# Fitting a minibinder to an Hsp20 protein

The surface in question is a patch of beta strands and flanking loops, mixing acidic, small polar and hydrophobic side chains. It belongs to an Hsp20/alpha crystallin family protein from an Anaerolineae bacterium.

Target sequence: MSDRLLYSQIRYDRMQVLQQHFATMEGARFRPPTDVYETEDAVVVIIEVAGLQEDQFEISLSEADRVLTVVGRRQSHGADAGRVTFHQLEIPYGVFAVDVPVPWPLQDAQHSTAAYNDGFLVITLPKAQPRHVPVRVVGEQASG

Starting binder, 64 residues: LKFLKILKKGGKLPSHIFMKNKDGEFVLVPLPIKRIKKSDDDDDDDSEYLVIYTLDGKEKSVII

Predicted complex (target, then binder):
Amino acid sequence: MSDRLLYSQIRYDRMQVLQQHFATMEGARFRPPTDVYETEDAVVVIIEVAGLQEDQFEISLSEADRVLTVVGRRQSHGADAGRVTFHQLEIPYGVFAVDVPVPWPLQDAQHSTAAYNDGFLVITLPKAQPRHVPVRVVGEQASG
Amino acid sequence: LKFLKILKKGGKLPSHIFMKNKDGEFVLVPLPIKRIKKSDDDDDDDSEYLVIYTLDGKEKSVII
């Protein structure tokens, strides 16, 4: 039997999160603040979303759609145990999602990085450099 | 490391995902993944796993 090929799958309970992701760009509880900037060599995406453990988010890339997607869940602080009066509630919790357009041609995946530190998720996607014109130097400098 | 299942978005599998390797670094892995093998043949949850994928028609691997 040909079951030596295993495909990577999110557990069944996470299937619901990813399906909600497609709908949750409109239905997610929040979209974290996100900066996207470009250097000469890379696209850098910075997402401010504090309070995550490393298994509470997932980062994926669709080259066909040219979209970087981050989905995760931030757990609440549980302040509502017992008699609590809220005077101000502004911090969002729950499922979050970010779709980031990345229309740049990107280098091989091996050079891409991500790190989560101090509540910032930083993703670096090196750009491909198009070197499509070979140097044709037959008698360099035609006048020489 | 348990077997991961990545849902298709709108019926499409993403082309890559970031996976965390044994050193705690995120590595961007192309999909689809062909196989996942235990790299040290131990059957505990702390085992390293060899993720096998195809790039440009060639098999490649990364340890996570």
């Amino acid at each position: 039997m040909s079951d030596r090929l295993l495909y990577s799958q999110i557990r069944y309970d996470r299937m619901q999160v990813l399906q909600q992701h497609f709908a949750t760009m409109e239905g997610a509880r929040f979209r974290p603040p996100t900066d996207v900037y470009e250097t000469e060599d890379a696209v850098v995406v910075i997402i401010e979303v504090a309070g995550l453990q490393e298994d509470q988010f997932e980062i994926s890339l669709s080259e066909a759609d040219r979209v970087l997607t981050v989905v995760g869940r931030r757990q609440s602080h549980g302040a509502d145990a017992g008699r609590v009066t809220f005077h101000q509630l502004e911090i969002p919790y729950g499922v979050f999602a970010v779709d980031v357009p990345v229309p740049w041609p990107l280098q091989d995946a091996q050079h891409s990085t991500a790190a989560y530190n101090d509540g910032f998720l930083v993703i670096t996607l090196p750009k491909a450099q198009p070197r499509h014109v070979p140097v044709r130097v037959v008698g360099e400098q035609a006048s020489g | 490391l348990k077997f991961l299942k990545i849902l298709k978005k709108g019926g499409k599998l993403p082309s890559h995902i970031f996976m965390k390797n044994k050193d705690g670094e995120f590595v961007l892995v192309p999909l689809p993944i062909k196989r996942i093998k235990k790299s040290d043949d131990d059957d505990d949850d702390d085992s390293e796993y060899l993720v096998i994928y195809t790039l440009d028609g060639k098999e490649k691997s990364v340890i996570i």

Every structure and outcome here is computed, with no affinity measurement behind it. Each mutant is made from, and compared with, the current lead, meaning the best design so far.

## L7M, P14K, F18L

The starting binder has no reliable placement, so its residues have no assignable contacts. What if helix residue L7 becomes methionine, loop residue P14 lysine, and F18 in the first strand leucine?

Prediction: The mutant ranks lower and is also unplaced. Losing proline's rigidity or an aromatic ring might matter, but no contacts test either idea.

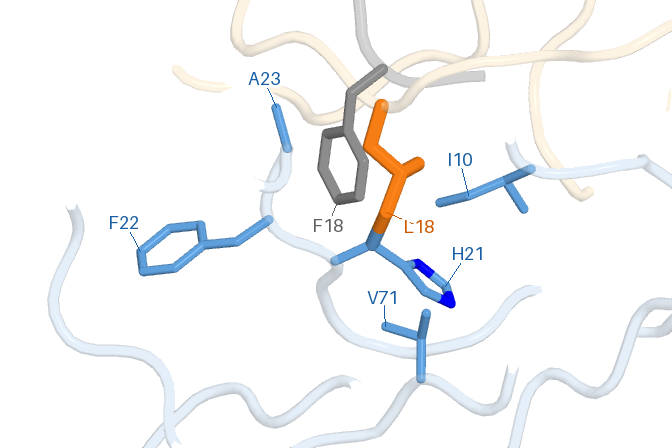
F18L near target I10, H21, F22, A23 and V71, with the old side chain overlaid in gray, the new in orange and target residues in blue. Throughout, dashed lines are the polar contacts of just the one model drawn; a bond that most other predictions lack is treated as absent in the text.

## L4F, L28F, K34H

Do rings help at binder positions 4 in the helix, 28 in the second strand and 34 in the third?

Prediction: Together they are expected to reduce affinity. No dependable interface emerges to explain why.

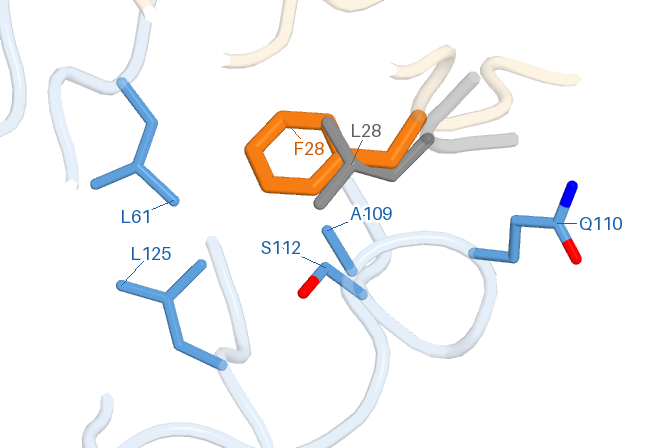
L28F beside target L61, A109, Q110, S112 and L125.

## K5F, S15D, K20Q

What if the binder sheds positive charge, losing lysines from its helix and first strand while that strand gains an aspartate?

Prediction: The calculation disfavors the set, and the binder's position remains uncertain.

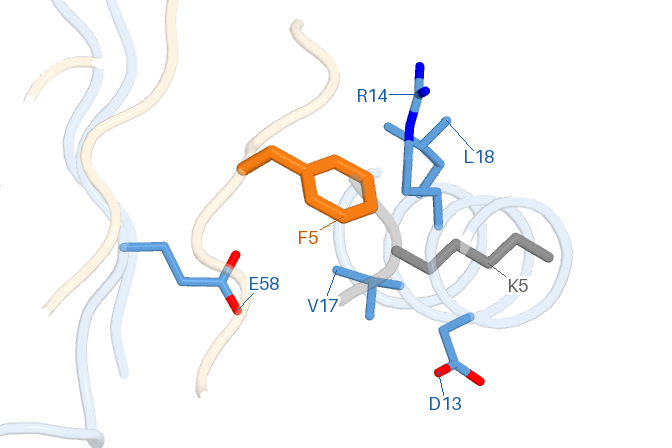
K5F, old binder overlaid, near target D13, R14, V17, L18 and E58.

## L7W, H16F, K34L

How about more hydrophobic surface on the binder's helix and its first and third strands?

Prediction: This is predicted to be harmful. The added nonpolar bulk finds no definite site.

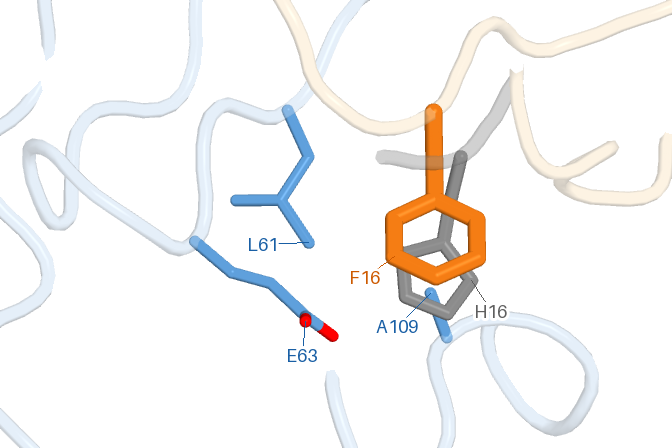
H16F beside target L61, E63 and A109.

## K5R, F26E, L28I

Suppose conservative swaps at binder K5 and L28 accompany an acid in place of the second strand's F26. What follows?

Prediction: A weaker binder is expected, with no trustworthy contacts to reveal the cause.

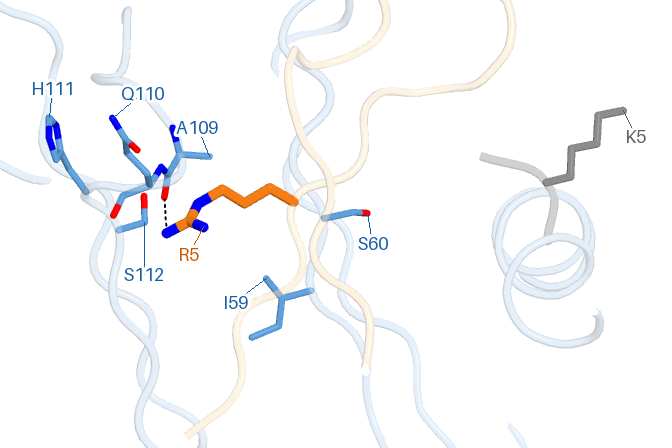
K5R, old binder overlaid, near target I59, S60 and A109 to S112.

## K5M, L7Y, I33F

What if the binder's helix trades a charge for methionine and gains tyrosine, while its third strand gains phenylalanine?

Prediction: The mutant ranks lower, and its docking is unresolved.

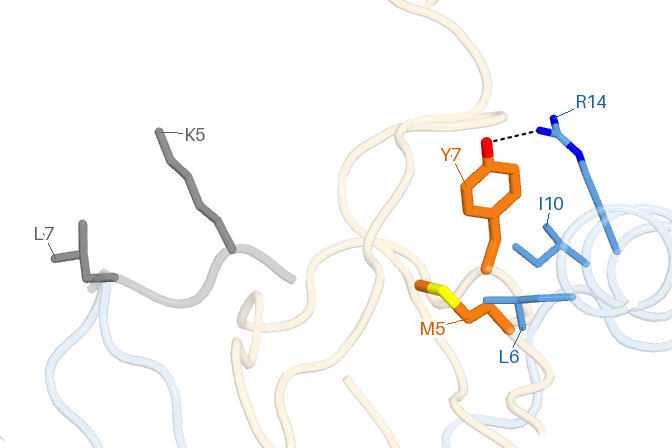
L7Y and K5M, old binder overlaid, near target L6, I10 and R14.

## L4Y, K9L, K34V

Does a helix tyrosine help when binder lysines in the helix and third strand turn aliphatic?

Prediction: The combination is expected to reduce affinity, for reasons the uncertain structure cannot show.

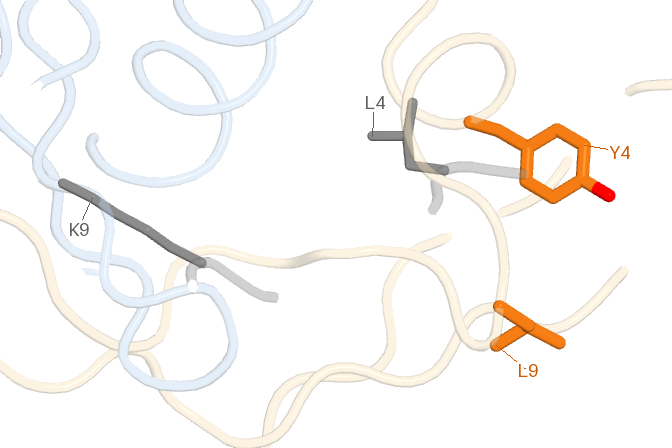
K9L and L4Y, old binder overlaid, with no target residue close enough to draw.

## K5Y, P14F, R35M

What about aromatics in the binder's helix and following loop, with methionine replacing a third-strand arginine?

Prediction: These are disfavored by the calculation, and no clear binding mode appears.

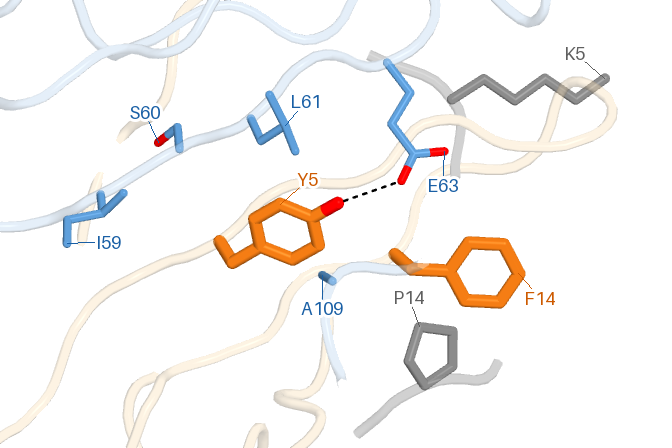
K5Y and P14F, old binder overlaid, near target I59, S60, L61, E63 and A109.

## L4I, I6L, H16Y

Is it enough to exchange leucine and isoleucine in the binder's helix and put tyrosine in its first strand?

Prediction: The mutant ranks lower, again without a settled interface.

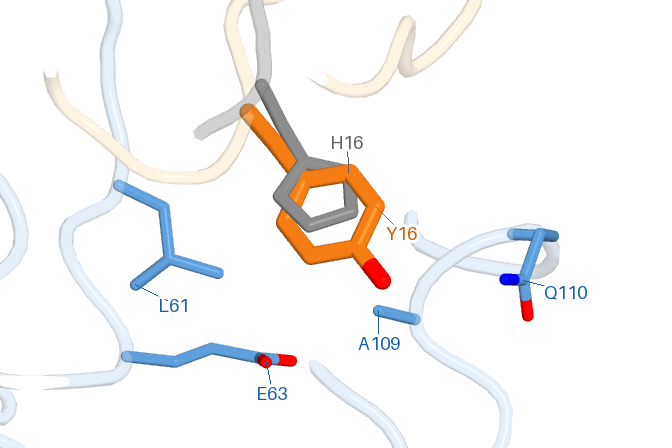
H16Y beside target L61, E63, A109 and Q110.

## F18W

What does enlarging the ring of binder F18, in the first strand, do alone?

Prediction: The change is predicted to be harmful. Tryptophan may be too bulky, though no contacts confirm it. The starting binder is still the current lead.

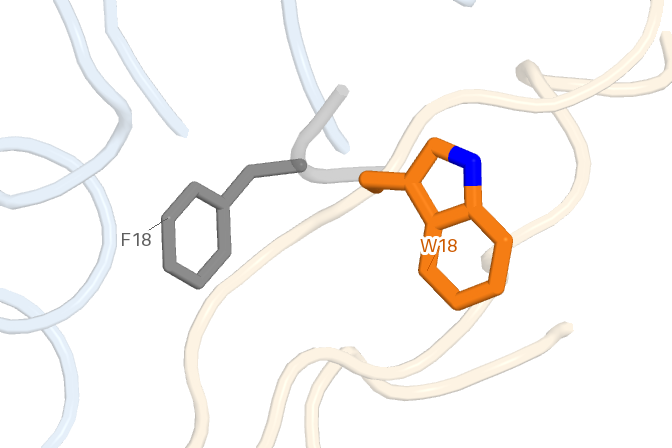
F18W, old binder overlaid, with no target residue in drawing range.

## F3Y, I6Y, K12R

What if binder helix residues F3 and I6 become tyrosines, and loop residue K12 becomes arginine?

Prediction: This is expected to be a far stronger binder, and it becomes the current lead. Binder Y6 lies against target E58 and hydrogen bonds to it, while binder Y3 and R12 find no lasting partner. A tyrosine hydroxyl suits a carboxylate and may help seat the helix, but the three changes share the credit.

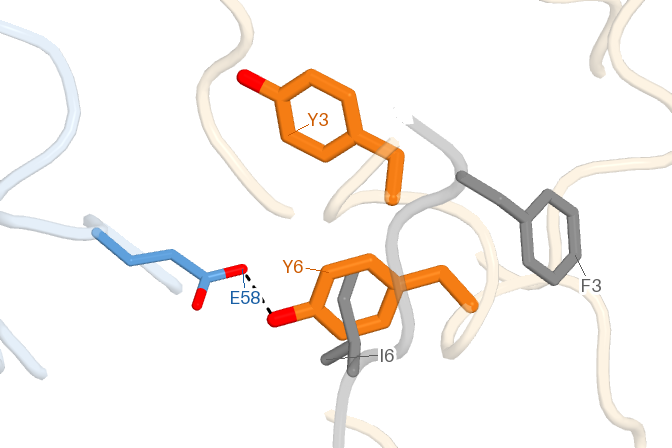
I6Y and F3Y, old binder overlaid, with target E58.

## L7F, S15D, P32H

Binder L7 in the helix and P32 in the third strand lack stable contacts. Binder S15 hydrogen bonds to the backbone of target L61 and E63 and touches E63. What happens when all three change?

Prediction: The mutant ranks higher and is carried forward. Binder F7 meets target T69, and binder H32 stays free. Binder D15 keeps its backbone pairing with target L61, rests against target S62 and E63, and bonds to the backbone of target E63 and A64.

The binder also shifts: target E58 gives up a salt bridge with binder K5 and its bond with Y6, and instead engages the backbone of binder L1, K2 and Y3. An acid suits the exposed amides at the start of a helix, so this arrangement may contribute.

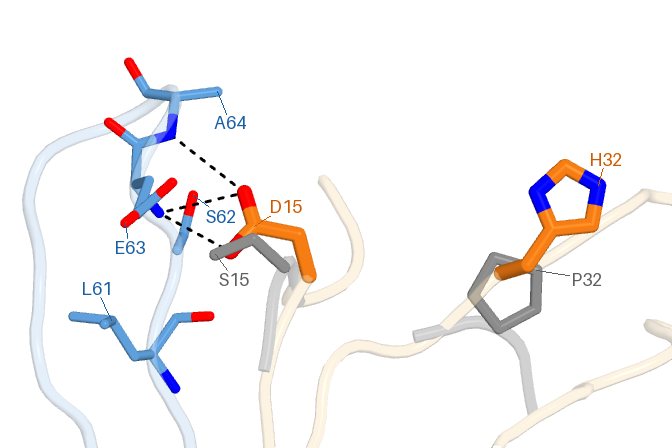
S15D and P32H, with target L61, S62, E63 and A64.

## F18N

Binder F18 pairs its backbone with target I59 and nestles among target I59, S112, T113, A114, I123 and L125. Can asparagine take its place?

Prediction: The change is expected to reduce affinity greatly, and the binder loses its defined placement. A small polar amide probably cannot fill this largely hydrophobic pocket. F18 stays.

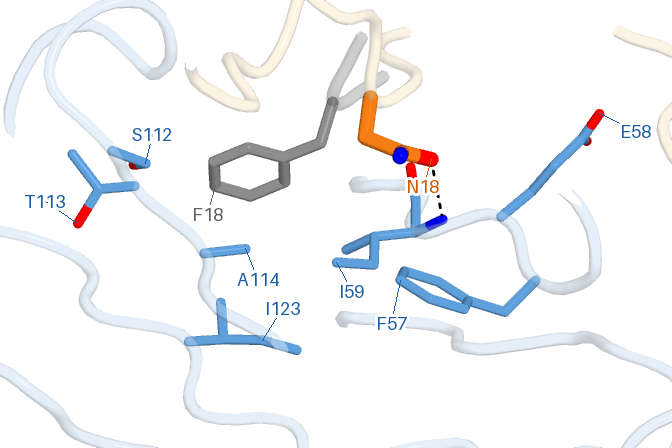
F18N among target F57 to I59, S112 to A114 and I123.

## F7L

Binder F7 leans from the helix onto target T69. What comes of restoring leucine?

Prediction: The reversal is predicted to be helpful and joins the current lead. Binder L7 touches target M25 as well as T69, perhaps because a branched chain fits better than a flat ring. This suggests that the earlier gain came from S15D, P32H or both, despite L7F.

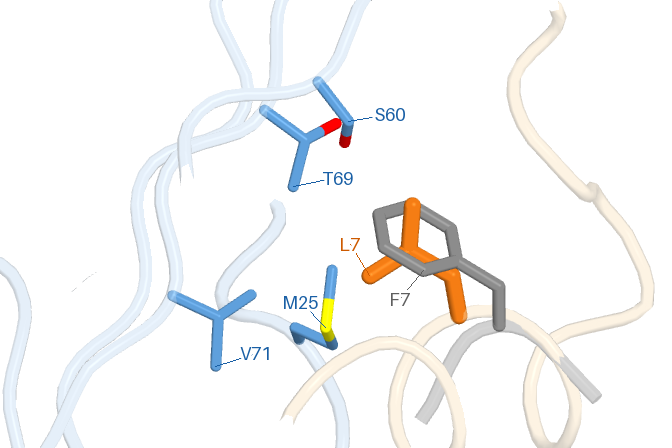
F7L beside target M25, S60, T69 and V71.

## Y3H, D15K, H16W

Binder Y3 bonds to the backbone of target Q56 and lies against target Q56, F57, E58, V71 and G72. Binder D15 engages target L61 to A64, while binder H16 pairs with target L61 and touches target E63. How do histidine, lysine and tryptophan compare?

Prediction: The mutant ranks far lower and is dropped. Binder H3 loses target Q56, and binder K15 keeps only its backbone pairing. Binder W16 trades packing on target E63 for L61 and A109, while binder F18 loses target L125. The lost hydrogen bonds may outweigh the new packing, though no single change can be blamed.

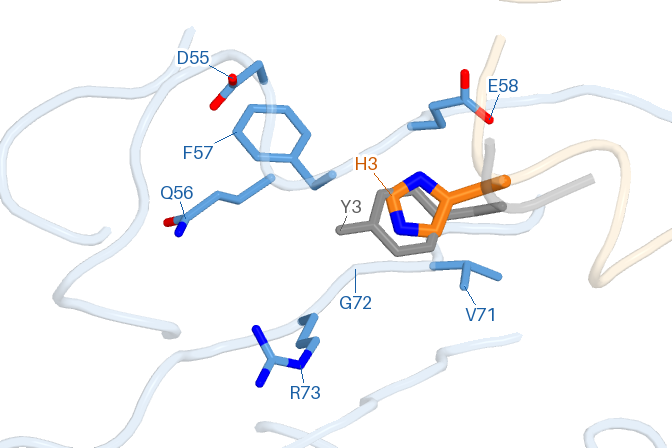
Y3H beside target D55 to E58 and V71 to R73.

## Y3F, Y6E, D15P

Binder Y3 bonds to target Q56, binder Y6 covers target V71 and V95, and binder D15 holds the target loop at E63 and A64. What if they become phenylalanine, glutamate and proline?

Prediction: A much weaker binder is expected, so the current lead stands. Binder F3 retains the packing but, lacking a hydroxyl, loses the bond to target Q56. Binder E6 disengages, plausibly because a charge suits valines poorly. Binder P15 touches target L61 and S62 without hydrogen bonding, and binder L28 gains target L61. Any of the losses could contribute.

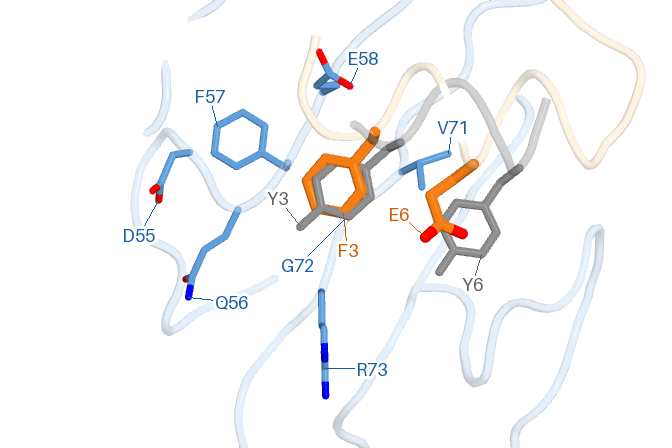
Y3F and Y6E, with target D55 to E58 and V71 to R73.

## S47D

Binder S47 sits in a loop with no persistent target partner. Does an acid there matter?

Prediction: The change is predicted to be harmless, ranking about the same, and is not kept. Binder D47 is equally unengaged, which probably explains the indifference.

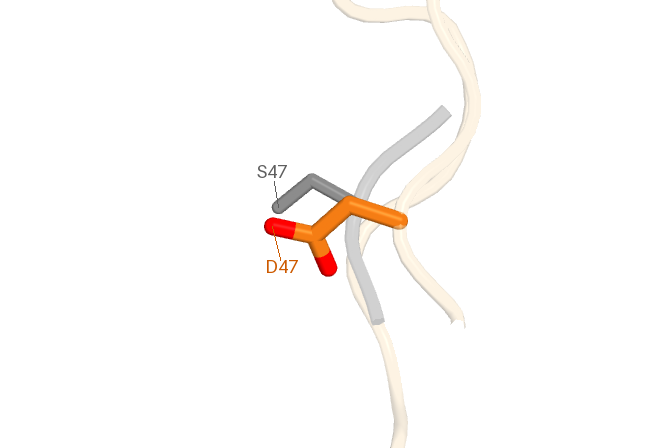
S47D, with no target residue near enough to show.

## Y3K, L4E, L28V

Binder Y3 spans target Q56 to E58, V71 and G72, binder L4 grazes target E58, and binder L28 touches target A109 and S112. What follows from charging both helix positions and shortening L28?

Prediction: The calculation strongly disfavors the mutant. Binder K3 and E4 hold no steady contacts, the binder moves, and its L1 and K2 lose their hydrogen bonds. Binder V28 keeps its partners and adds target Q110, and binder H16, F26 and P30 also gain contacts. These apparently cannot make up for releasing the start of the helix.

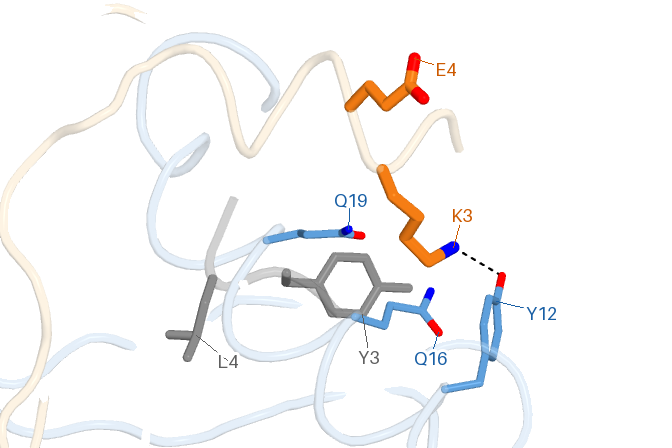
Y3K and L4E, old binder overlaid, near target Y12, Q16 and Q19.

## What this target wants

The best design is the one reached with F7L. It carries F3Y, I6Y, K12R, S15D and P32H, and ranks far above the start with a confidently predicted interface.

Final sequence: LKYLKYLKKGGRLPDHIFMKNKDGEFVLVPLHIKRIKKSDDDDDDDSEYLVIYTLDGKEKSVII

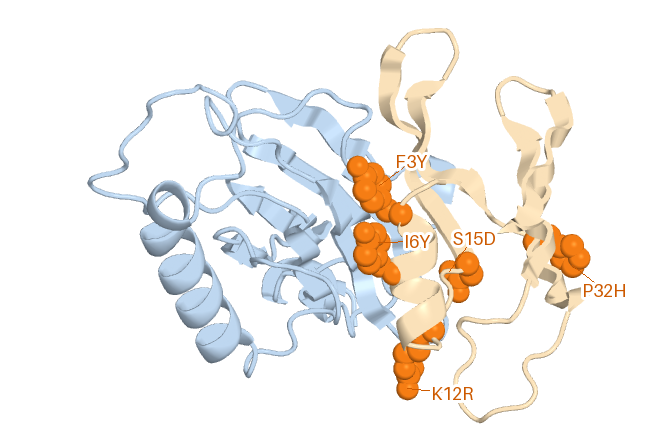
The final complex, with the target pale blue, the binder pale orange and side chains that differ from the start as orange spheres.

The predictions favor a binder strand that pairs with the backbone of target I59 and L61. On that strand, phenylalanine at 18 fills the hydrophobic pocket, and aspartate at 15 appears to suit the backbone of the target's E63 and A64 loop. Binder K20 adds a salt bridge to target E54, and binder F26 and L28 extend the nonpolar packing.

They also favor a helix whose opening backbone meets target E58. Tyrosine at binder position 3 supplies both packing and a hydrogen bond, tyrosine at 6 covers the target's valines, and leucine at 7 is preferred to phenylalanine.

The clearest thing to avoid is a small polar residue at binder position 18. Charges at 3, 4 and 6, loss of the Y3 hydroxyl, and lysine or proline at 15 also look unfavorable, although they appear only alongside other changes.